Researcher: The target is a bacterial protein containing a FeoC-type helix-turn-helix transcriptional regulator domain, and the binder is an antibody Fv.

Target sequence: MILRDIADCLQQQQRMTGRELARQFQTSEDAIDAMIGVWMRKGRVRKVSAGGCSGSCCGQRSEIYYEWQPEGLIGFIQKN

Starting design: VH: QVQLQESGPGLVKPSETLSLTCTVSGFSVRKADWHWVRQAPGKGLEWLGVIDRETEKFYNTPFTSRLTISVDTSKNQFSLKLSSVTAADTAVYYCAREYSYDLQHWGQGTLVTVSS VL: EIVLTQSPDFQSVTPKEKVTITCRASQSVSRMLHWYQQKPDQSPKLLIKHASTLESGIPSRFSGSGSGTDFTLTINSLEAEDAATYYCQQDMLLPRTFGQGTKLEIK

Computed backbone of the complex, before any changes:
């Protein structure tokens, strides 16, 4: 199942862009985002905007990364 | 040569739980993704759900509250339980193996009739 | 949910003719579209995987094409044994979905 293969890849790499995943799995970035939505709802993956900006050199360099979430405290315990 | 065989009761009473087992031969149940698909008499194919090789489960939306798929690695089997059945659940039930994104190997299918 | 719509629902065909069956997806499935054949009282059998790749042991008269939303299964020179119901199936997104089926009969 492509969904499992994507999760295994993220678990191994810890962090990948949608572009990298789309290339790896020979599909579109939109399809990757839709499929990763399943893992995000399960708490296994989160979408992260990487590349915060500092100074006047900040362009539109933000990339969206998908990160493997360690299963644990957030997944089953909610603390305020 | 991978072989899949469904087994279980052919008749289930309304409101009871339909329980089926797929026995896998020639391949480890730990190394593929395992699907259940059904077909009501004279109707098309309906995907029910999958359990992946890491035991993550995914169910078709109408079945999320009634369906359980599980694996028994010691018997090289995976199972389906569908609770609170009605006549609408009468169908031929197939188990299938996914390897490389397609359903290559299917069981023979078993008819389950829901009737009083 | 991705809806797959096949055309036609039913076709009566003469042996040795070319048959074309279409499958349209409600949104792109890229090439993650497979074709199955089901004969009466049998389980489905994989014919074509990933839109166009012929499964091992399937006769070369079967071929598939397409990408995105529009897909075609072609049978060049139909044989009597090809009388069956044909289903497309997508595995891009959950839930996995099948087309409603196309029944082929031999005249």
């Amino acid at each position: 199942m492509i969904l499992r293969d994507i999760a295994d890849c993220l678990q191994q790499q810890q962090r990948m862009t949608g572009r990298e995943l789309a290339r790896q799995f020979q599909t579109s970035e939109d399809a990757i985002d839709a499929m990763i939505g399943v893992w995000m709802r399960k708490g296994r993956v989160r979408k992260v905007s990487a590349g915060g900006c500092s100074g006047s050199c900040c362009g539109q360099r933000s990339e969206i990364y998908y990160e493997w979430q360690p299963e644990g405290l957030i997944g089953f315990i909610q603390k305020n | 040569q991978v072989q899949l065989q469904e087994s279980g009761p052919g008749l289930v009473k309304p409101s009871e739980t339909l329980s089926l087992t797929c026995t896998v031969s020639g391949f480890s149940v730990r190394k593929a993704d395992w699907h259940w698909v059904r077909q009501a008499p004279g109707k098309g194919l309906e995907w029910l759900g999958v359990i992946d090789r890491e035991t993550e489960k995914f169910y078709n939306t109408p079945f999320t509250s009634r369906l359980t798929i599980s694996v028994d690695t010691s018997k090289n089997q995976f199972s389906l339980k569908l609770s609170s059945v009605t006549a609408a659940d009468t169908a031929v039930y197939y188990c299938a193996r996914e390897y490389s994104y397609d359903l290559q190997h299917w069981g023979q299918g078993t008819l389950v009739t829901v009737s009083s | 949910e991705i809806v797959l719509t096949q055309s036609p629902d039913f076709q009566s065909v003469t042996p040795k003719e070319k048959v074309t069956i279409t499958c349209r997806a409600s949104q792109s499935v890229s090439r993650m579209l497979h074709w199955y054949q089901q004969k009466p009282d049998q389980s489905p059998k994989l014919l074509i995987k990933h839109a166009s790749t012929l499964e091992s042991g399937i006769p070369s008269r079967f071929s598939g094409s397409g990408s995105g939303t529009d897909f075609t299964l072609t049978i060049n020179s139909l044989e009597a044994e090809d009388a069956a119901t044909y289903y497309c199936q997508q595995d891009m997104l959950l839930p996995r979905t099948f087309g409603q089926g196309t029944k082929l009969e031999i005249k």

Where does the antibody sit?

Modeller: It covers the target's N-terminal M1, the helix from I2 to D8, and a second helical stretch from A31 to K42, with R44 just beyond. Numbering is sequential along each chain and follows no antibody scheme. Every structure and outcome here is a computed prediction, not a laboratory measurement.

Researcher: The first round combines heavy D33T/Y101R with light L94Y. How does it fare?

Modeller: It ranks far worse than the start. Originally, heavy D33 hydrogen-bonds to the backbone of target M1, heavy Y101 lies against target M1 and I2 and hydrogen-bonds to D5, and light L94 touches target L3. The variant cannot be placed reliably, and no single substitution can be blamed.

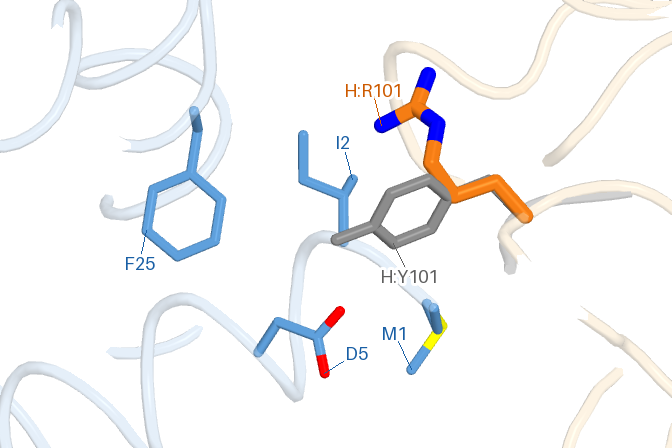
Heavy Y101R on the earlier pose, with the old side chain gray, the new one orange, and target M1, I2, D5 and F25 blue. Here and below, any dashes link polar atoms that lie close in one sampled model; the text goes by what most predictions agree on, which may be fewer bonds.

Researcher: What about heavy E98L, in CDR-H3?

Modeller: The calculation strongly disfavors it. The glutamate hydrogen-bonds to the backbone of target M1. Leucine cannot, which may explain why no dependable pose emerges.

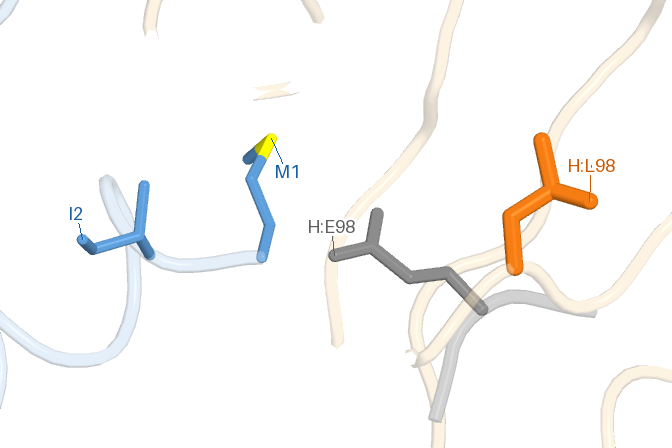
Heavy E98L on the earlier pose, beside target M1 and I2.

Researcher: And heavy E98R with light L94F?

Modeller: That is a much poorer predicted binder, with uncertain placement. Arginine reverses the charge beside target M1, while phenylalanine enlarges the side chain that meets target L3. Either could contribute.

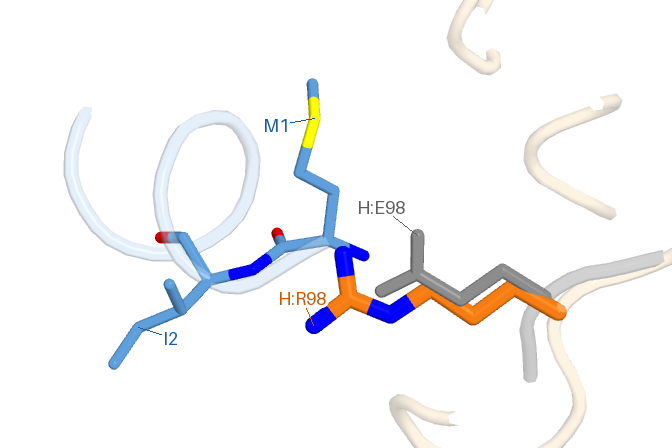
Heavy E98R overlaid on the earlier pose, near target M1 and I2.

Researcher: How does heavy E98F do alone?

Modeller: It ranks far worse and has no settled pose. A ring offers packing surface, but that apparently cannot replace the carboxylate's hydrogen bond to target M1.

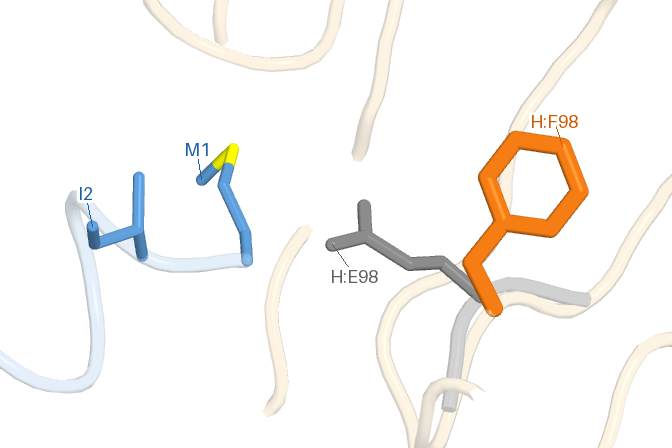
Heavy E98F with target M1 and I2, using the earlier pose.

Researcher: Next is heavy D52G, in CDR-H2.

Modeller: The modelled interface deteriorates sharply. The aspartate packs against target R4 and forms a salt bridge with it. Glycine removes that side chain and may loosen the loop, leaving the docking unresolved.

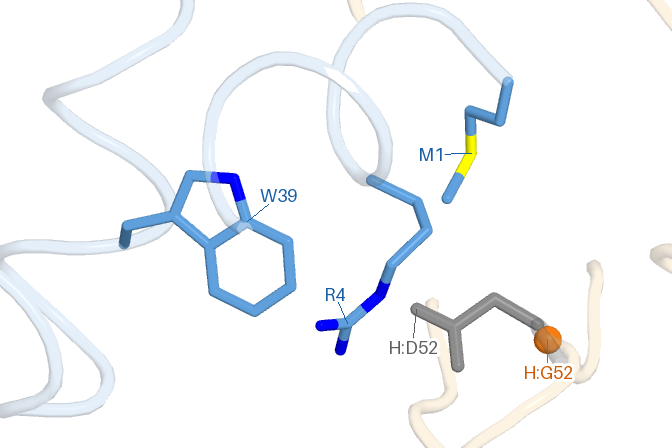
Heavy D52G on the earlier pose, with target M1, R4 and W39.

Researcher: What comes of heavy R53I/Y101W with light L93I?

Modeller: It is heavily disfavored, with no trustworthy pose. Isoleucine cannot keep heavy R53's salt bridges to target D5 and D8, and tryptophan lacks the tyrosine's hydroxyl. The light substitution reshapes a side chain resting on target A34 and M35. Their effects cannot be separated.

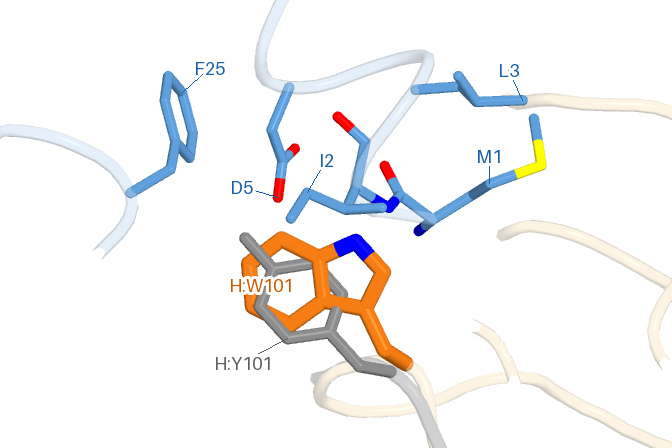
Heavy Y101W on the earlier pose, among target M1, I2, L3, D5 and F25.

Researcher: And heavy V50I/D52Y with light M32F?

Modeller: This ranks far worse and cannot be positioned with confidence. Heavy V50 and light M32 touch target M1 and I2 respectively, so larger residues might crowd them. Tyrosine also removes the charge paired with target R4.

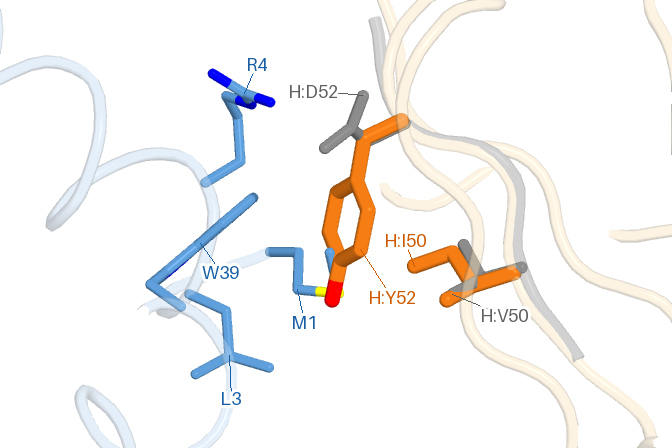
Heavy V50I/D52Y on the earlier pose, near target M1, L3, R4 and W39.

Researcher: What does heavy F58S/E98Y do?

Modeller: It gives a far poorer predicted binder with no clear pose. Serine is too small to cover target M1, V38, W39 and K42 as heavy F58 does, and the carboxylate at heavy 98 goes too.

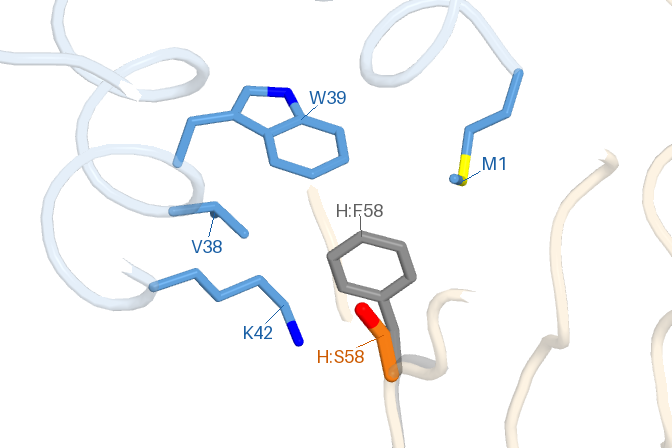
Heavy F58S on the earlier pose, facing target M1, V38, W39 and K42.

Researcher: How about light D91N, in CDR-L3?

Modeller: It ranks better and becomes the best design so far. Both side chains only graze target I2, so the contacts do not explain the gain. Removing a charge while keeping the shape may suit this spot.

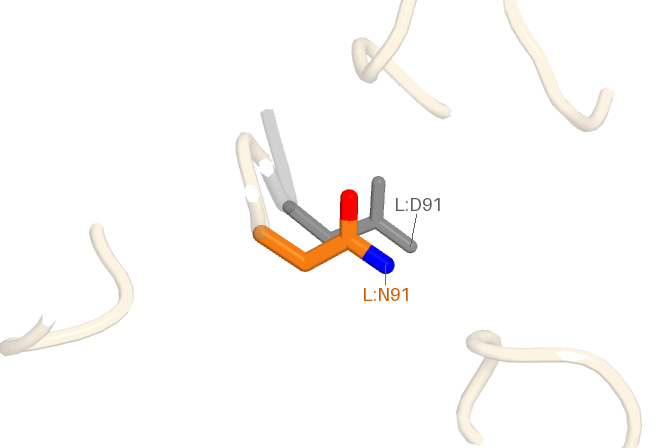
Light D91N, with no target residue near enough to draw.

Researcher: On that background, what about heavy Y101R with light M32I?

Modeller: The calculation strongly disfavors the pair, and the pose is uncertain. The tyrosine meets target M1, I2 and D5, and the methionine meets target I2 and M35. Changing both may disturb the packing around target I2 in this setting.

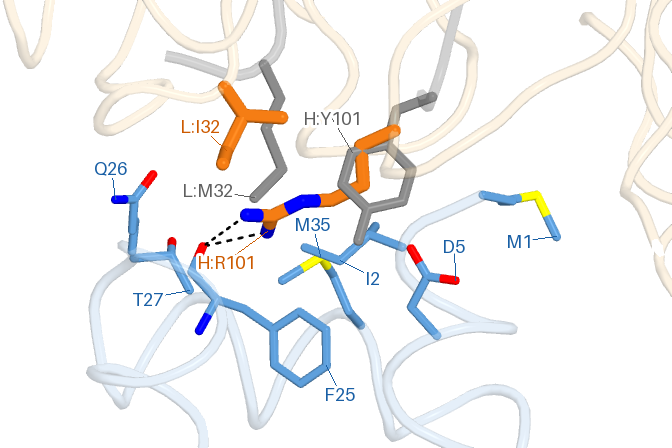
Heavy Y101R and light M32I, with target residues including M1, I2, D5 and M35.

Researcher: And light N91S?

Modeller: It ranks far worse, with no reliable placement. The asparagine hardly reaches target I2, so direct contacts do not account for the drop.

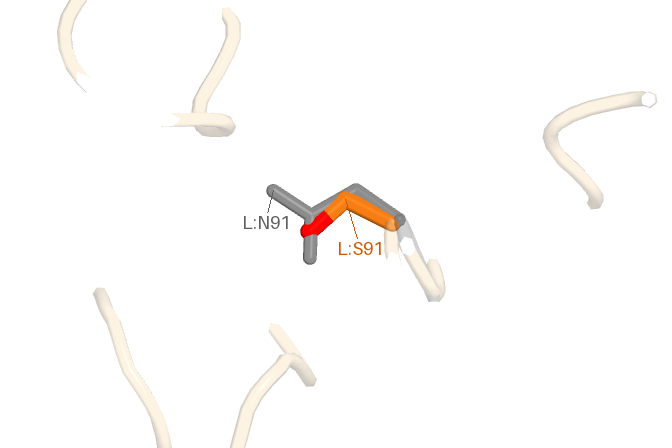
Light N91S on the earlier pose, with no target residue close enough to show.

Researcher: What happens with heavy D33T alone, in CDR-H1?

Modeller: The modelled interface deteriorates. Threonine only brushes target M1, losing the aspartate's packing and its hydrogen bond to that backbone. Heavy D52 also stops packing against target R4, suggesting that the effect spreads.

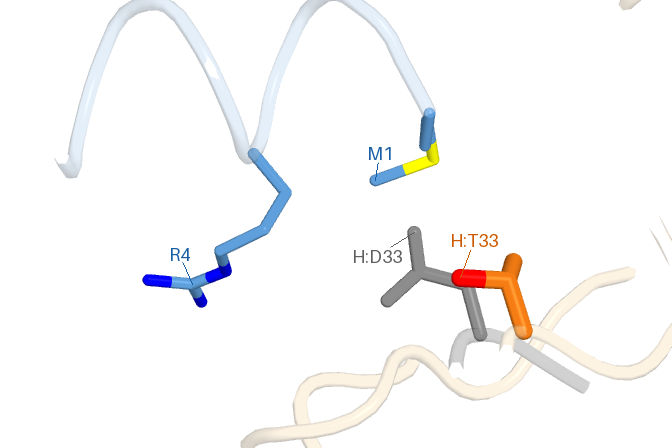
Heavy D33T beside target M1 and R4.

Researcher: And heavy E98S?

Modeller: It is a much poorer predicted binder, without a dependable pose. Serine is polar but short and neutral. Together with the leucine and phenylalanine results, this suggests that target M1 favors glutamate's reach and charge, perhaps because of its free amino terminus.

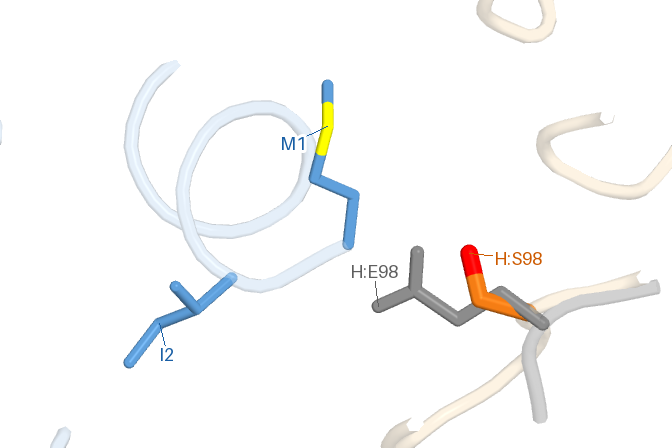
Heavy E98S on the earlier pose, next to target M1 and I2.

Researcher: Next is light M32I/R96Y, in CDR-L1 and CDR-L3.

Modeller: The modelled interface improves, and both substitutions carry forward. Light I32 keeps the packing against target M35 but gives up I2, while either residue at light 96 only skims target M1. Target R4 gains a salt bridge with heavy E56 and loses its packing with heavy D52. Removing a positive charge near the target's amino terminus may help, but neither substitution is tested alone.

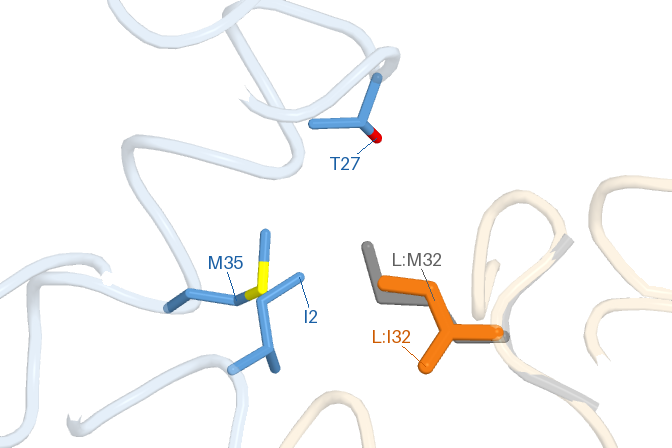
Light M32I with target I2, T27 and M35.

Researcher: What about heavy Y101R/L103N with light N91S?

Modeller: The calculation favors it, making it the best design so far. Heavy R101 keeps contact with target I2 but loses the tyrosine's contacts with M1 and D5. Heavy 103 has no consistent target contact before or after, and light 91 still only grazes target I2, so the contacts leave the gain unexplained. Light N91S alone and combinations containing heavy Y101R rank far worse in earlier rounds, so the surrounding residues appear to matter.

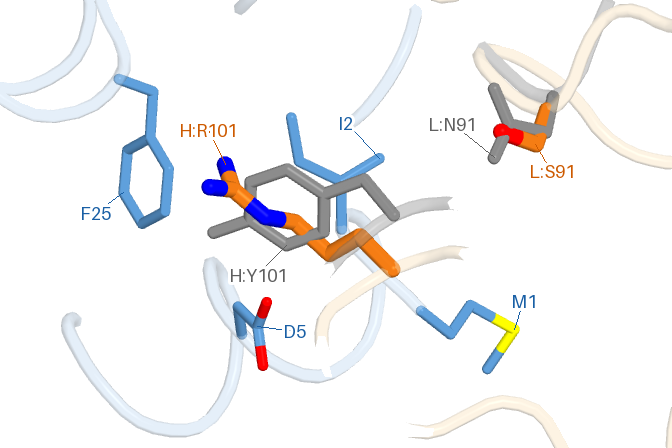
Heavy Y101R and light N91S, with target M1, I2, D5 and F25.

Researcher: From there, how does heavy R53E/E54Y with light S30L do?

Modeller: It ranks far worse. Heavy E53 loses the salt bridges to target D5 and D8 and puts a negative charge near D8. Light L30 trades a hydrogen bond to target T27 for packing against A31. These changes seem to outweigh heavy Y54 replacing a like-charge contact with a hydrogen bond to target D8, and heavy D52 again packing against target R4.

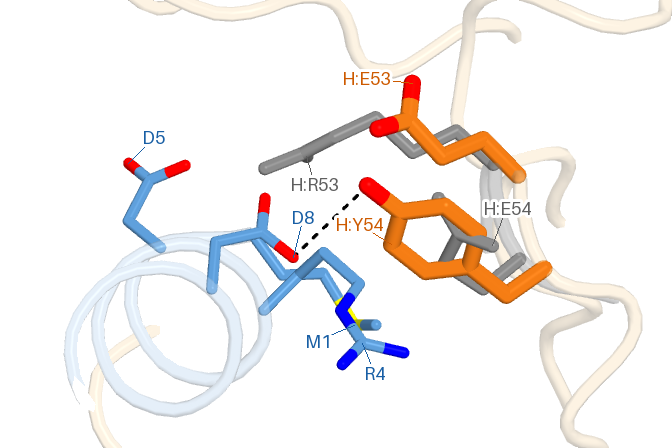
Heavy R53E/E54Y near target M1, R4, D5 and D8.

Researcher: And heavy R53F/E54I/R101Y?

Modeller: It is strongly disfavored. Heavy F53 rests against target R4 and D8 but forms no salt bridges. Heavy I54 leaves target R4 and just reaches R44, and the restored heavy Y101 makes no lasting target contact. Lost charge pairing is a plausible cause, though it is not isolated.

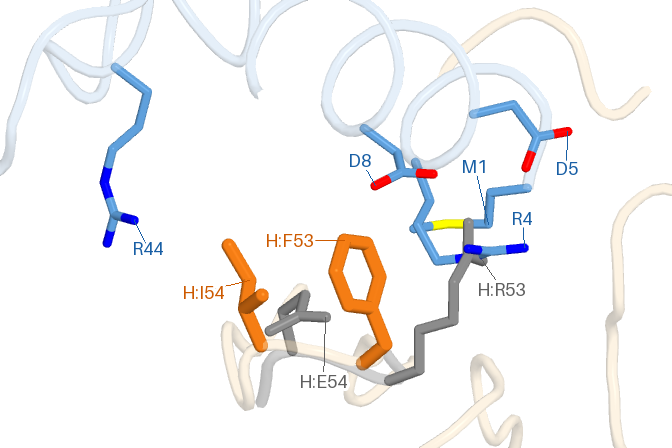
Heavy R53F/E54I among target M1, R4, D5, D8 and R44.

Researcher: What does heavy R53P/F58L give?

Modeller: A far poorer predicted binder, with its docking unresolved. Proline removes the charge facing target D5 and D8 and may distort CDR-H2. Leucine offers less surface than phenylalanine to target V38, W39 and K42.

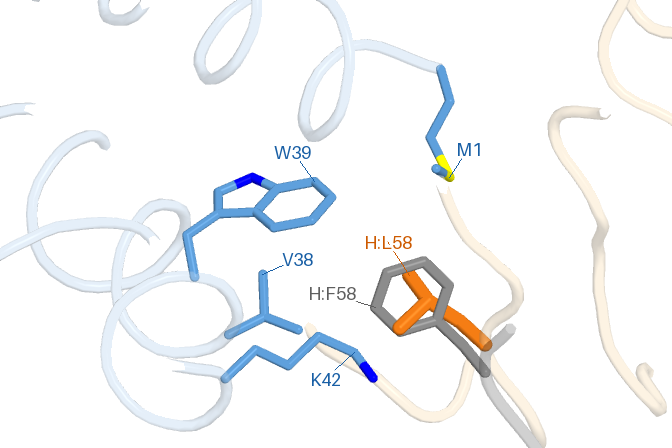
Heavy F58L on the earlier pose, with target M1, V38, W39 and K42.

Researcher: Which design is best overall?

Modeller: The one carrying heavy Y101R/L103N and light M32I/D91S/R96Y. It ranks far better than the start, and its interface is predicted with confidence.

Final design: VH: QVQLQESGPGLVKPSETLSLTCTVSGFSVRKADWHWVRQAPGKGLEWLGVIDRETEKFYNTPFTSRLTISVDTSKNQFSLKLSSVTAADTAVYYCAREYSRDNQHWGQGTLVTVSS VL: EIVLTQSPDFQSVTPKEKVTITCRASQSVSRILHWYQQKPDQSPKLLIKHASTLESGIPSRFSGSGSGTDFTLTINSLEAEDAATYYCQQSMLLPYTFGQGTKLEIK

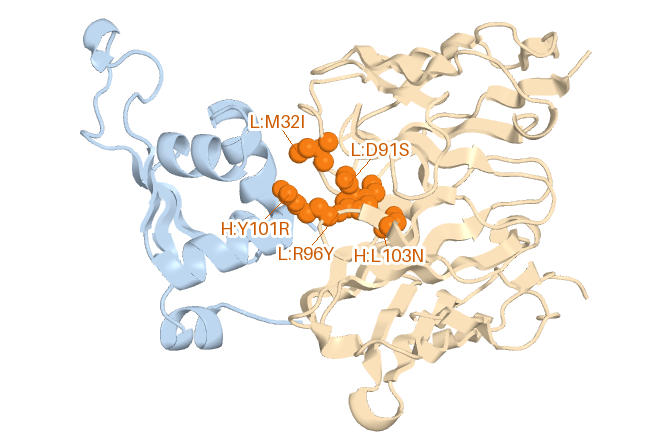
The final complex, with the target pale blue, the binder pale orange, and side chains that differ from the start as orange spheres.

Researcher: So what does this target want from a binder?

Modeller: The predictions favor acidic side chains around target M1 and R4. Heavy D33 hydrogen-bonds to the M1 backbone, heavy E98 packs against M1, and heavy D52 pairs with R4. Single substitutions support all three.

They also favor a positive heavy R53 facing target D5 and D8, and an aromatic heavy F58 over target V38, W39 and K42, though that evidence comes from combined substitutions. Heavy E56, never varied, pairs with target K42 and R44.

The light chain mostly supplies hydrophobic cover. Its I32, M92, L93 and L94 together meet target L3, A31, A34 and M35, its Y96 rests against target M1, and its S30 hydrogen-bonds to target T27.

The calculations argue against removing the acids around target M1 and R4, exchanging salt bridges for hydrophobic bulk, or shrinking heavy F58. Heavy 101 and light 91 appear to depend on context, so substitutions there are best judged alongside the rest of the design.